# Substitutions in a minibinder against an Aha1-like domain

The target is an Activator of Hsp90 ATPase homologue 1/2-like C-terminal domain-containing protein, or possibly one domain of it.

Target sequence: MNHHASKQELVITRVFDYPVDLVWDAWTDPSLVMKWWGPAHFSSPSCKIDLREGGSYLFCMRAPESFGGQDYYSAGVYKRIVPQQRLEFTQILSDAEGNAVKPSDVGMPEDFPAVVDFVIDFISKGDQTELIIRESNWSPGPMADNAVTGMNQSLDKLAASLV

Starting minibinder, 64 residues: QEDLTYLGNPVEILRRPMEEHIEEFEEKLERGEADEEVVKEFLEKLELFEKFKEDWNKTLARNR

This is the structural model for those sequences.
């Protein structure tokens, strides 16, 4: 049986009871991203987005204050933007200035992917939006399962933020 | 329980601080310094950590 560091594509599909323009804004307006980025019990104290091909972004999630309130950053570069239809971007673990950090510096395993490639499709279904997130460069295993779980917790918060 | 020790999940980010809270609390117990407020603060942090684990596992089970 051959096991190499083969990479897999994670696929997350969600349907939101909101029109596509609202779901798009939740991903592209910094003040709206700050309402939902991060898993359950985490907050998002800052967000920067330069929404253009080649533009960068910097998202932040903050641990609960009783556990020290540490900030964890994700940064990346937009590769393709099709308004209200598709976002393609890279993601790295970063410091507060958007510089790449080693996974161990932020409490992640050393084999955490250096770059994750995201493709997000926003599919209008009238009053609803089907969101399909594809993440590449994950190795199969617990880290990939945790990435899916964390994103779904964030997306639950996204849904709640659109009320 | 041990599902929550997977690296790369947010509950693992909280595990280290929780272990430190436990050690600190045990030291206070041994020294006879765990008054009502110390116990209350410890139990609140423990309850929050257990809630993180519960919420994580619920989402994980849903996604299968």
């Amino acid at each position: 049986m051959n096991h190499h560091a083969s990479k897999q594509e994670l696929v997350i599909t969600r349907v939101f009871d909101y029109p596509v323009d609202l779901v798009w804004d939740a991903w592209t307006d910094p003040s709206l991203v700050m309402k939902w980025w991060g898993p359950a019990h985490f907050s998002s104290p800052s967000c920067k987005i330069d929404l253009r091909e080649g533009g960068s972004y910097l998202f932040c999630m903050r641990a609960p204050e009783s556990f020290g309130g540490q900030d964890y950053y994700s940064a990346g570069v937009y590769k393709r933007i099709v308004p209200q239809q598709r976002l393609e971007f890279t993601q790295i673990l970063s410091d507060a200035e958007g510089n790449a950090v080693k996974p161990s510096d932020v409490g992640m395993p050393e084999d955490f992917p250096a770059v994750v490639d995201f493709v997000i499709d926003f599919i209008s279904k009238g009053d609803q939006t089907e969101l399909i997130i594809r993440e590449s460069n994950w190795s199969p295993g617990p880290m990939a399962d945790n990435a899916v779980t964390g994103m779904n917790q964030s997306l639950d918060k996204l849904a709640a933020s659109l009320v | 329980q041990e599902d929550l020790t997977y690296l790369g999940n947010p509950v693992e980010i909280l595990r280290r601080p929780m272990e430190e809270h436990i050690e600190e609390f045990e030291e206070k117990l041994e020294r006879g310094e765990a008054d009502e407020e110390v116990v209350k603060e410890f139990l609140e942090k423990l309850e929050l950590f257990e809630k993180f684990k519960e919420d994580w596992n619920k989402t994980l089970a849903r996604n299968r």

One side of the target's site is helical and largely polar, running from Asp145 to Asp156. The other is mostly loops, which present Pro39, His41, Phe42, Pro64, Phe67, Met108 and Pro109, along with strand residues such as Met61 and Tyr72. The binder meets this surface mainly with two helices.

All structures and effects described here come from computation, and none has been measured in the laboratory. Each mutant is made from and compared with the working design, the best sequence up to that point.

1. Glycine in place of Thr5, with serine in place of Asn63, is predicted to be advantageous. Position 5 has no stable contact either way, while Ser63 keeps the hydrogen bond to target Asn152 and gives up packing against Val148. The binder shifts, bringing its Leu60 onto target Thr149. That reseating may explain the gain, though neither substitution can be credited alone. Both enter the working design.

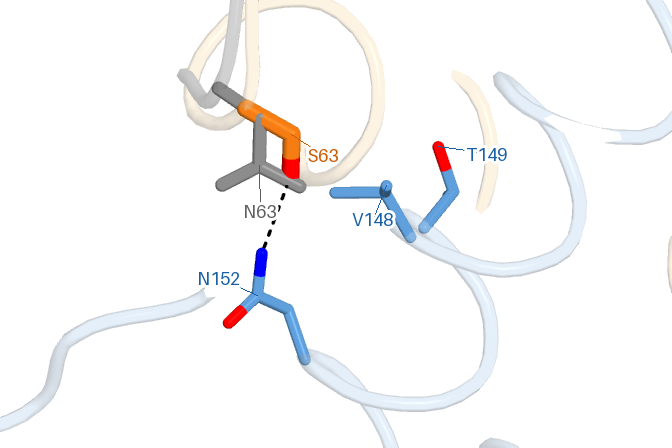
Serine in place of Asn63 near target Val148, Thr149 and Asn152, with the old side chain gray, the new one orange and target residues blue. Here and below, any dashes link polar atoms that lie close in one sampled model; a bond that most other predictions lack is treated as absent in the text.

2. Methionine in place of Pro10 is predicted to be damaging. It keeps proline's contacts with target Pro39 and Phe42 and also reaches Met61. The extra contact brings no net benefit, perhaps because a compact, rigid ring suits this part of helix 1 better than a flexible chain.

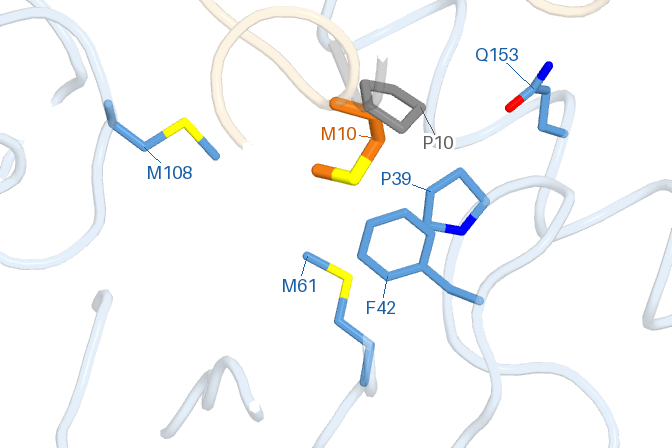
Methionine in place of Pro10, beside target Pro39, Phe42 and Met61.

3. With phenylalanine in place of Tyr6, the prediction is that the change is tolerated. This loop tyrosine only grazes target Pro109, Met143 and Asn146, and phenylalanine makes no lasting contact, so the hydroxyl seems to contribute little. The working design keeps tyrosine.

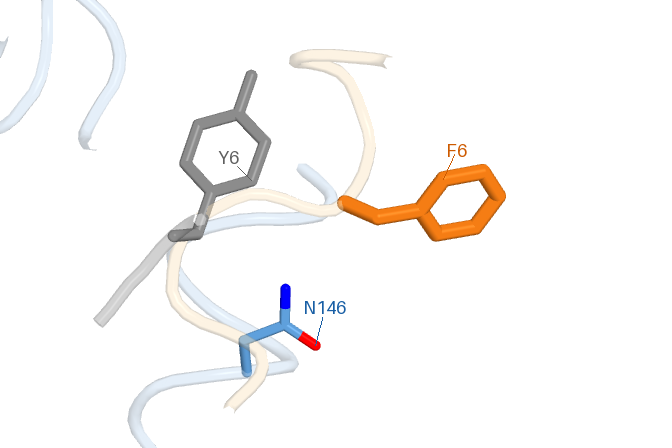
Phenylalanine in place of Tyr6 near target Asn146, with the old binder overlaid on the new pose.

4. Alanine in place of Leu4 is predicted to be neutral. Neither side chain settles against the target, which probably explains why trimming this loop residue makes little difference. Leucine stays.

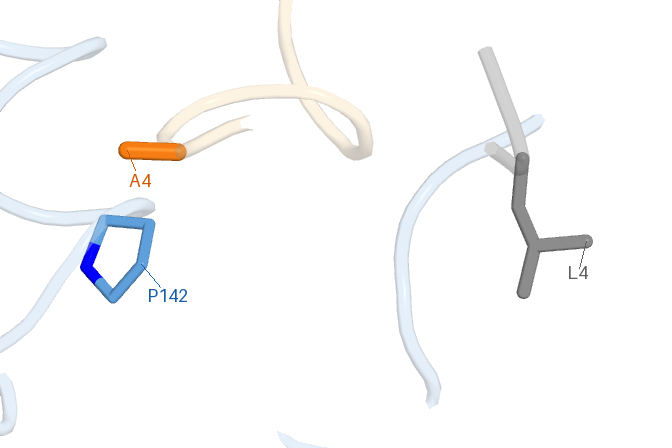
Alanine in place of Leu4 near target Pro142, with the old binder overlaid on the new pose.

5. Combining phenylalanine in place of Tyr6 with histidine in place of Trp56 is predicted to be severely damaging. Trp56, on helix 2, lies against target Asn146, Thr149, Gly150 and Gln153, whereas the mutant cannot be placed reliably. Since Phe6 is tolerated alone, suspicion falls on histidine, which may be too small and polar to cover the surface left open at Gly150.

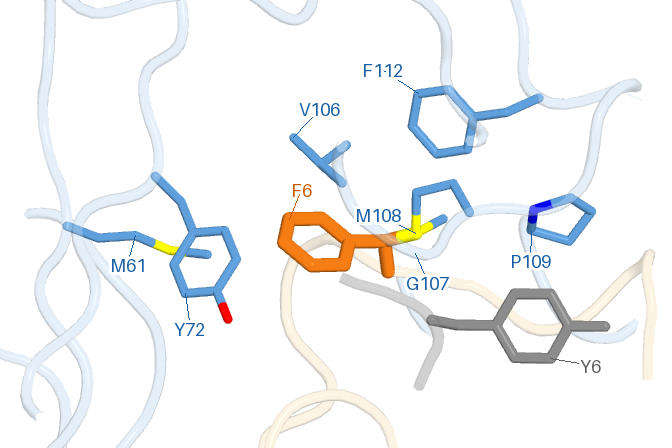
Phenylalanine in place of Tyr6, with target residues including Met108, Pro109 and Phe112.

6. Isoleucine in place of Met18, together with histidine in place of Arg62, is predicted to be strongly damaging. Ile18 still meets target Phe67, but His62 loses the salt bridge to target Asp156, and binder Thr59 comes away from target Asn152. This mutant alone cannot apportion the loss.

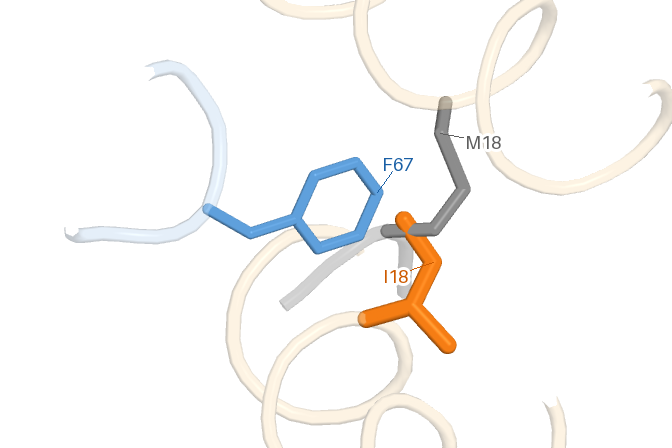
Isoleucine in place of Met18, beside target Phe67.

7. On its own, histidine in place of Arg62 is predicted to be damaging. The salt bridge to target Asp156 again disappears, with nothing replacing it. The penalty is smaller than the pair's, suggesting that Ile18 adds harm there, possibly because a branched side chain fits target Phe67 less comfortably than methionine.

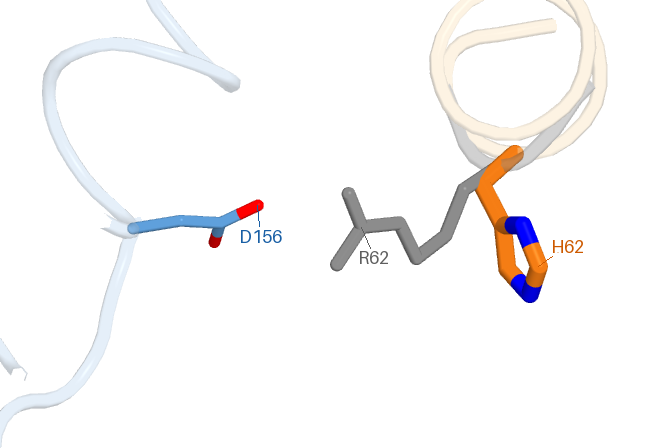
Histidine in place of Arg62, shown with target Asp156.

8. A mutant with tyrosine in place of Lys45 and histidine in place of Trp56 is predicted to be severely damaging. No dependable binding arrangement emerges. Lys45 merely brushes target Ser66 and Phe67, so losing tryptophan's broad packing is the likelier cause, as in mutant 5, although His56 is never tested alone.

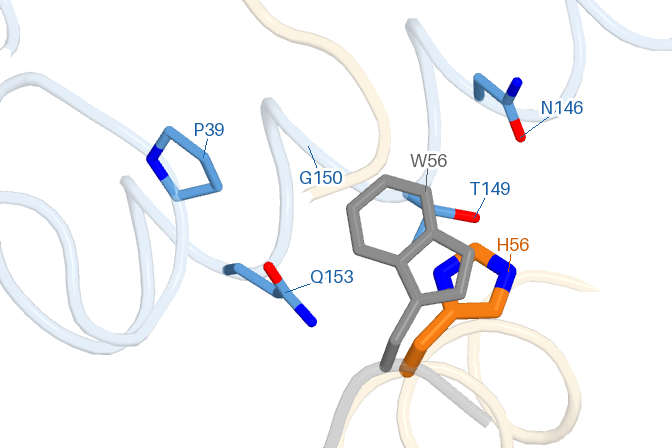
Histidine in place of Trp56, with target Asn146, Thr149, Gly150 and Gln153.

9. Glutamate in place of Arg62 is predicted to be tolerated. The salt bridge to target Asp156 goes, binder Asn9 leaves target Asn146, and binder Pro17 picks up target Phe67. Losing the bridge therefore need not be costly, and does not by itself explain the histidine result. The new packing may compensate here. Arginine is retained.

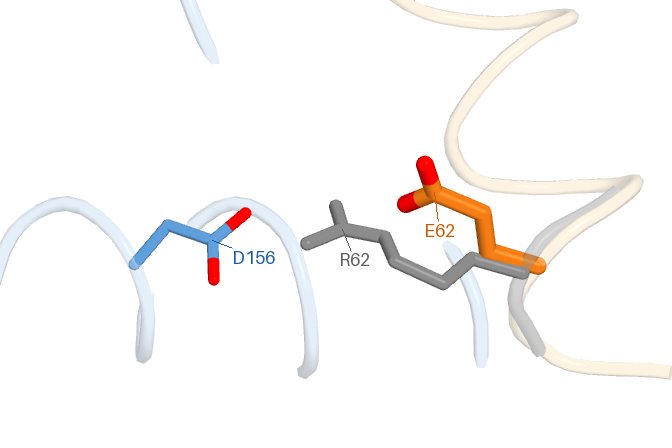
Glutamate in place of Arg62, shown with target Asp156.

10. Tryptophan in place of Leu48 and serine in place of Phe52 are together predicted to be damaging. Trp48 keeps target Phe67 and adds His41, but Ser52 only skims His41, where phenylalanine covers His41, Pro64 and Phe67. Lost nonpolar surface at position 52 is a plausible cause, though the bulk of Trp48 could also matter.

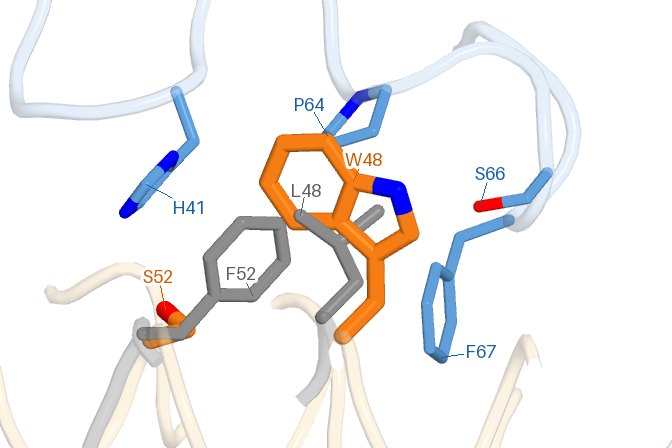
Tryptophan in place of Leu48 and serine in place of Phe52, with target His41, Pro64, Ser66 and Phe67.

11. Lysine in place of Leu7 is predicted to be tolerated. The loop residue trades target Met108 for Pro109, suggesting that this edge of the interface can adjust to a charged side chain. The substitution is not carried forward.

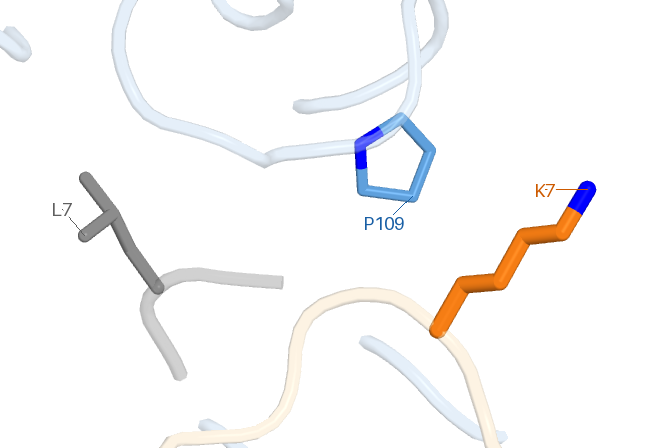
Lysine in place of Leu7 near target Pro109, with the old binder overlaid on the new pose.

12. Putting isoleucine in place of Phe52 is predicted to be advantageous. It retains target His41 while giving up Pro64 and Phe67, so its own contacts do not explain the gain. A smaller side chain that remains hydrophobic may let the neighbouring binder residues seat better. Ile52 joins Gly5 and Ser63 in the working design.

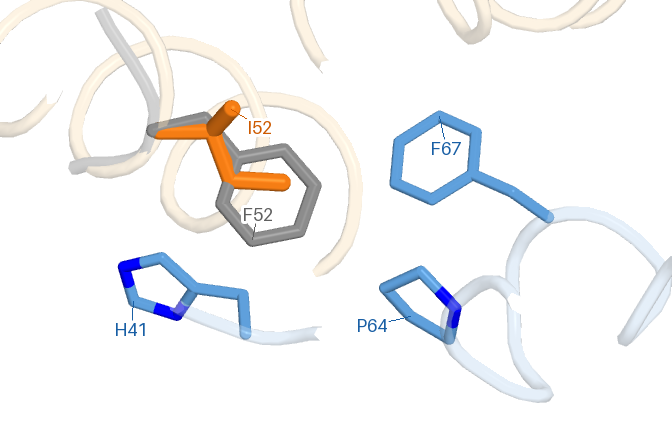
Isoleucine in place of Phe52, with target His41, Pro64 and Phe67.

13. Glutamine in place of Tyr6 is predicted to be neutral. Tyrosine now rests on target Met108 and Pro109, whereas glutamine meets Met143, and binder His21 loses its hydrogen bond to the backbone of target Ser66. These contacts appear exchangeable at little cost, and Tyr6 stays.

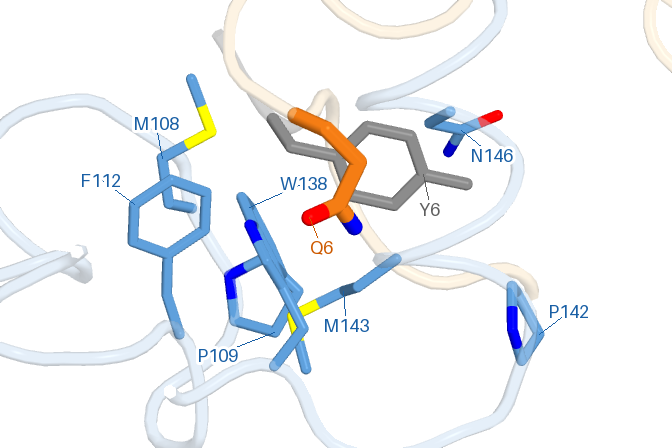
Glutamine in place of Tyr6, with target Met108, Pro109 and Met143.

14. For tyrosine in place of Asn9, the predicted effect is neutral. Asparagine now hardly reaches target Asn146, while tyrosine packs against Pro39, Met61, Met108 and Gly150 and forms a backbone hydrogen bond with Asn146. The contacts do not reveal why so much added packing brings no gain. Asn9 remains.

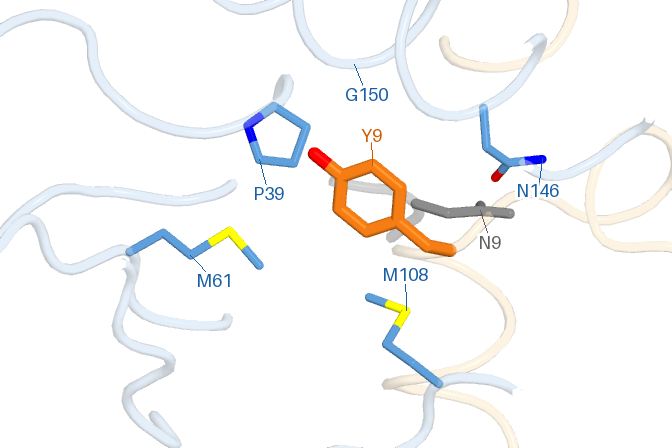
Tyrosine in place of Asn9, among target Pro39, Met61, Met108, Asn146 and Gly150.

15. Valine in place of Leu7 is predicted to be tolerated. In this working design leucine touches target Leu93, and the shorter valine finds no steady partner. That contact seems dispensable, but with nothing gained, leucine is kept.

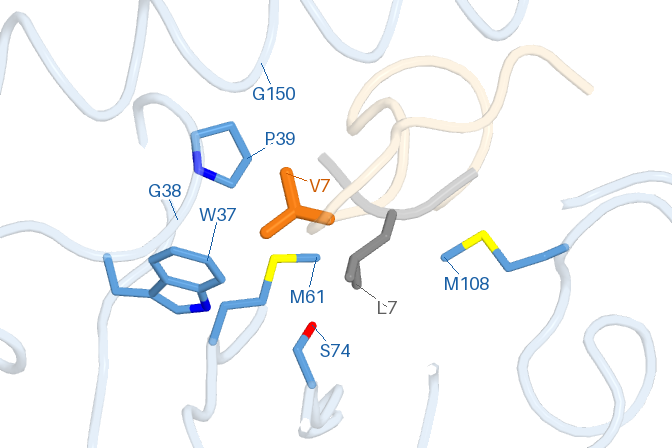
Valine in place of Leu7, with target residues including Pro39, Met61 and Met108.

16. Proline in place of Leu14 is predicted to be highly damaging. Leucine sits against target Pro64 and Phe67, and the mutant has no trustworthy placement. Proline lacks the backbone amide hydrogen that a helix uses, so it probably distorts helix 1 as well as removing that packing.

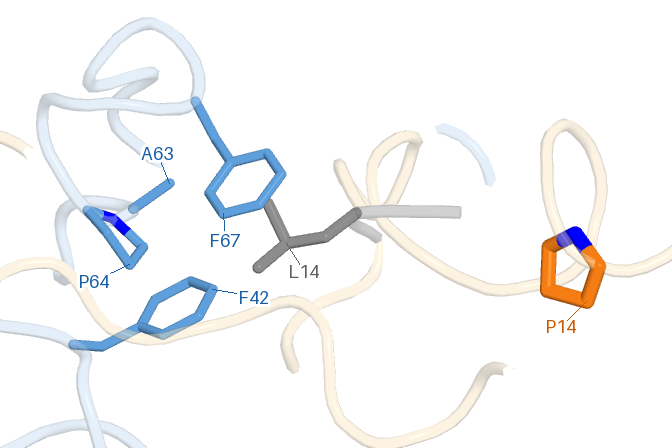
Proline in place of Leu14, overlaid on the earlier design's pose, with target Phe42, Ala63, Pro64 and Phe67.

17. Serine in place of Gly5, paired with lysine in place of Arg64, is predicted to be tolerated. Glycine grazes target Gly107 and Met108, and serine only Met108. Lysine preserves the positive charge and the salt bridge to target Asp145, while binder Pro17 gains target Phe67. The similar chemistry probably explains the even result, and neither substitution is adopted.

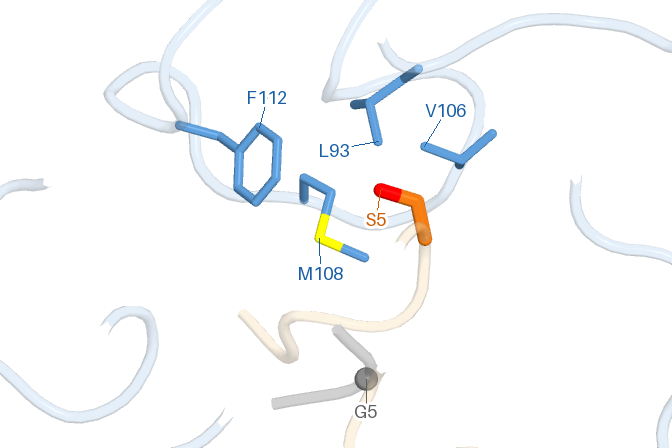
Serine in place of Gly5 near target Leu93, Val106, Met108 and Phe112, with the old binder overlaid on the new pose.

The best design overall is mutant 12, carrying Gly5, Ile52 and Ser63. It is predicted to be far better than the start, and its interface is modelled with confidence.

Final sequence: QEDLGYLGNPVEILRRPMEEHIEEFEEKLERGEADEEVVKEFLEKLELFEKIKEDWNKTLARSR

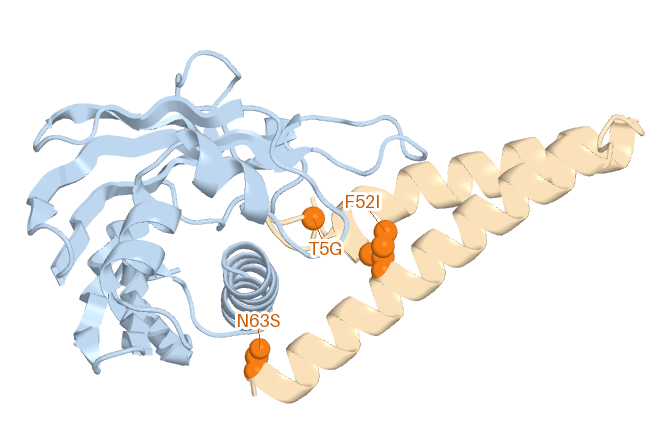
The final complex, with the target pale blue, the binder pale orange and side chains that differ from the start as orange spheres.

Against this target, the predictions favor a broad aromatic side chain, binder Trp56, over the target helix around Gly150. Binder Thr59 and Leu60 pack alongside it, Asp55 hydrogen bonds to target His41 and Gln153, and Ser63 to target Asn152, although these supporting contacts are not tested individually. On the target's loops, they favor nonpolar residues of suitable shape: rigid Pro10 against target Pro39 and Phe42, Leu14 and probably an unbranched Met18 against target Phe67, and medium-sized Ile52 against target His41.

The predictions argue against proline at binder position 14, methionine at 10 and histidine at 62, even though 62 accepts either arginine or glutamate. On the evidence of paired substitutions, they also disfavor histidine at 56, and serine at 52 combined with tryptophan at 48. The binder's N-terminal loop is permissive, and adding contacts there does not by itself improve predicted binding.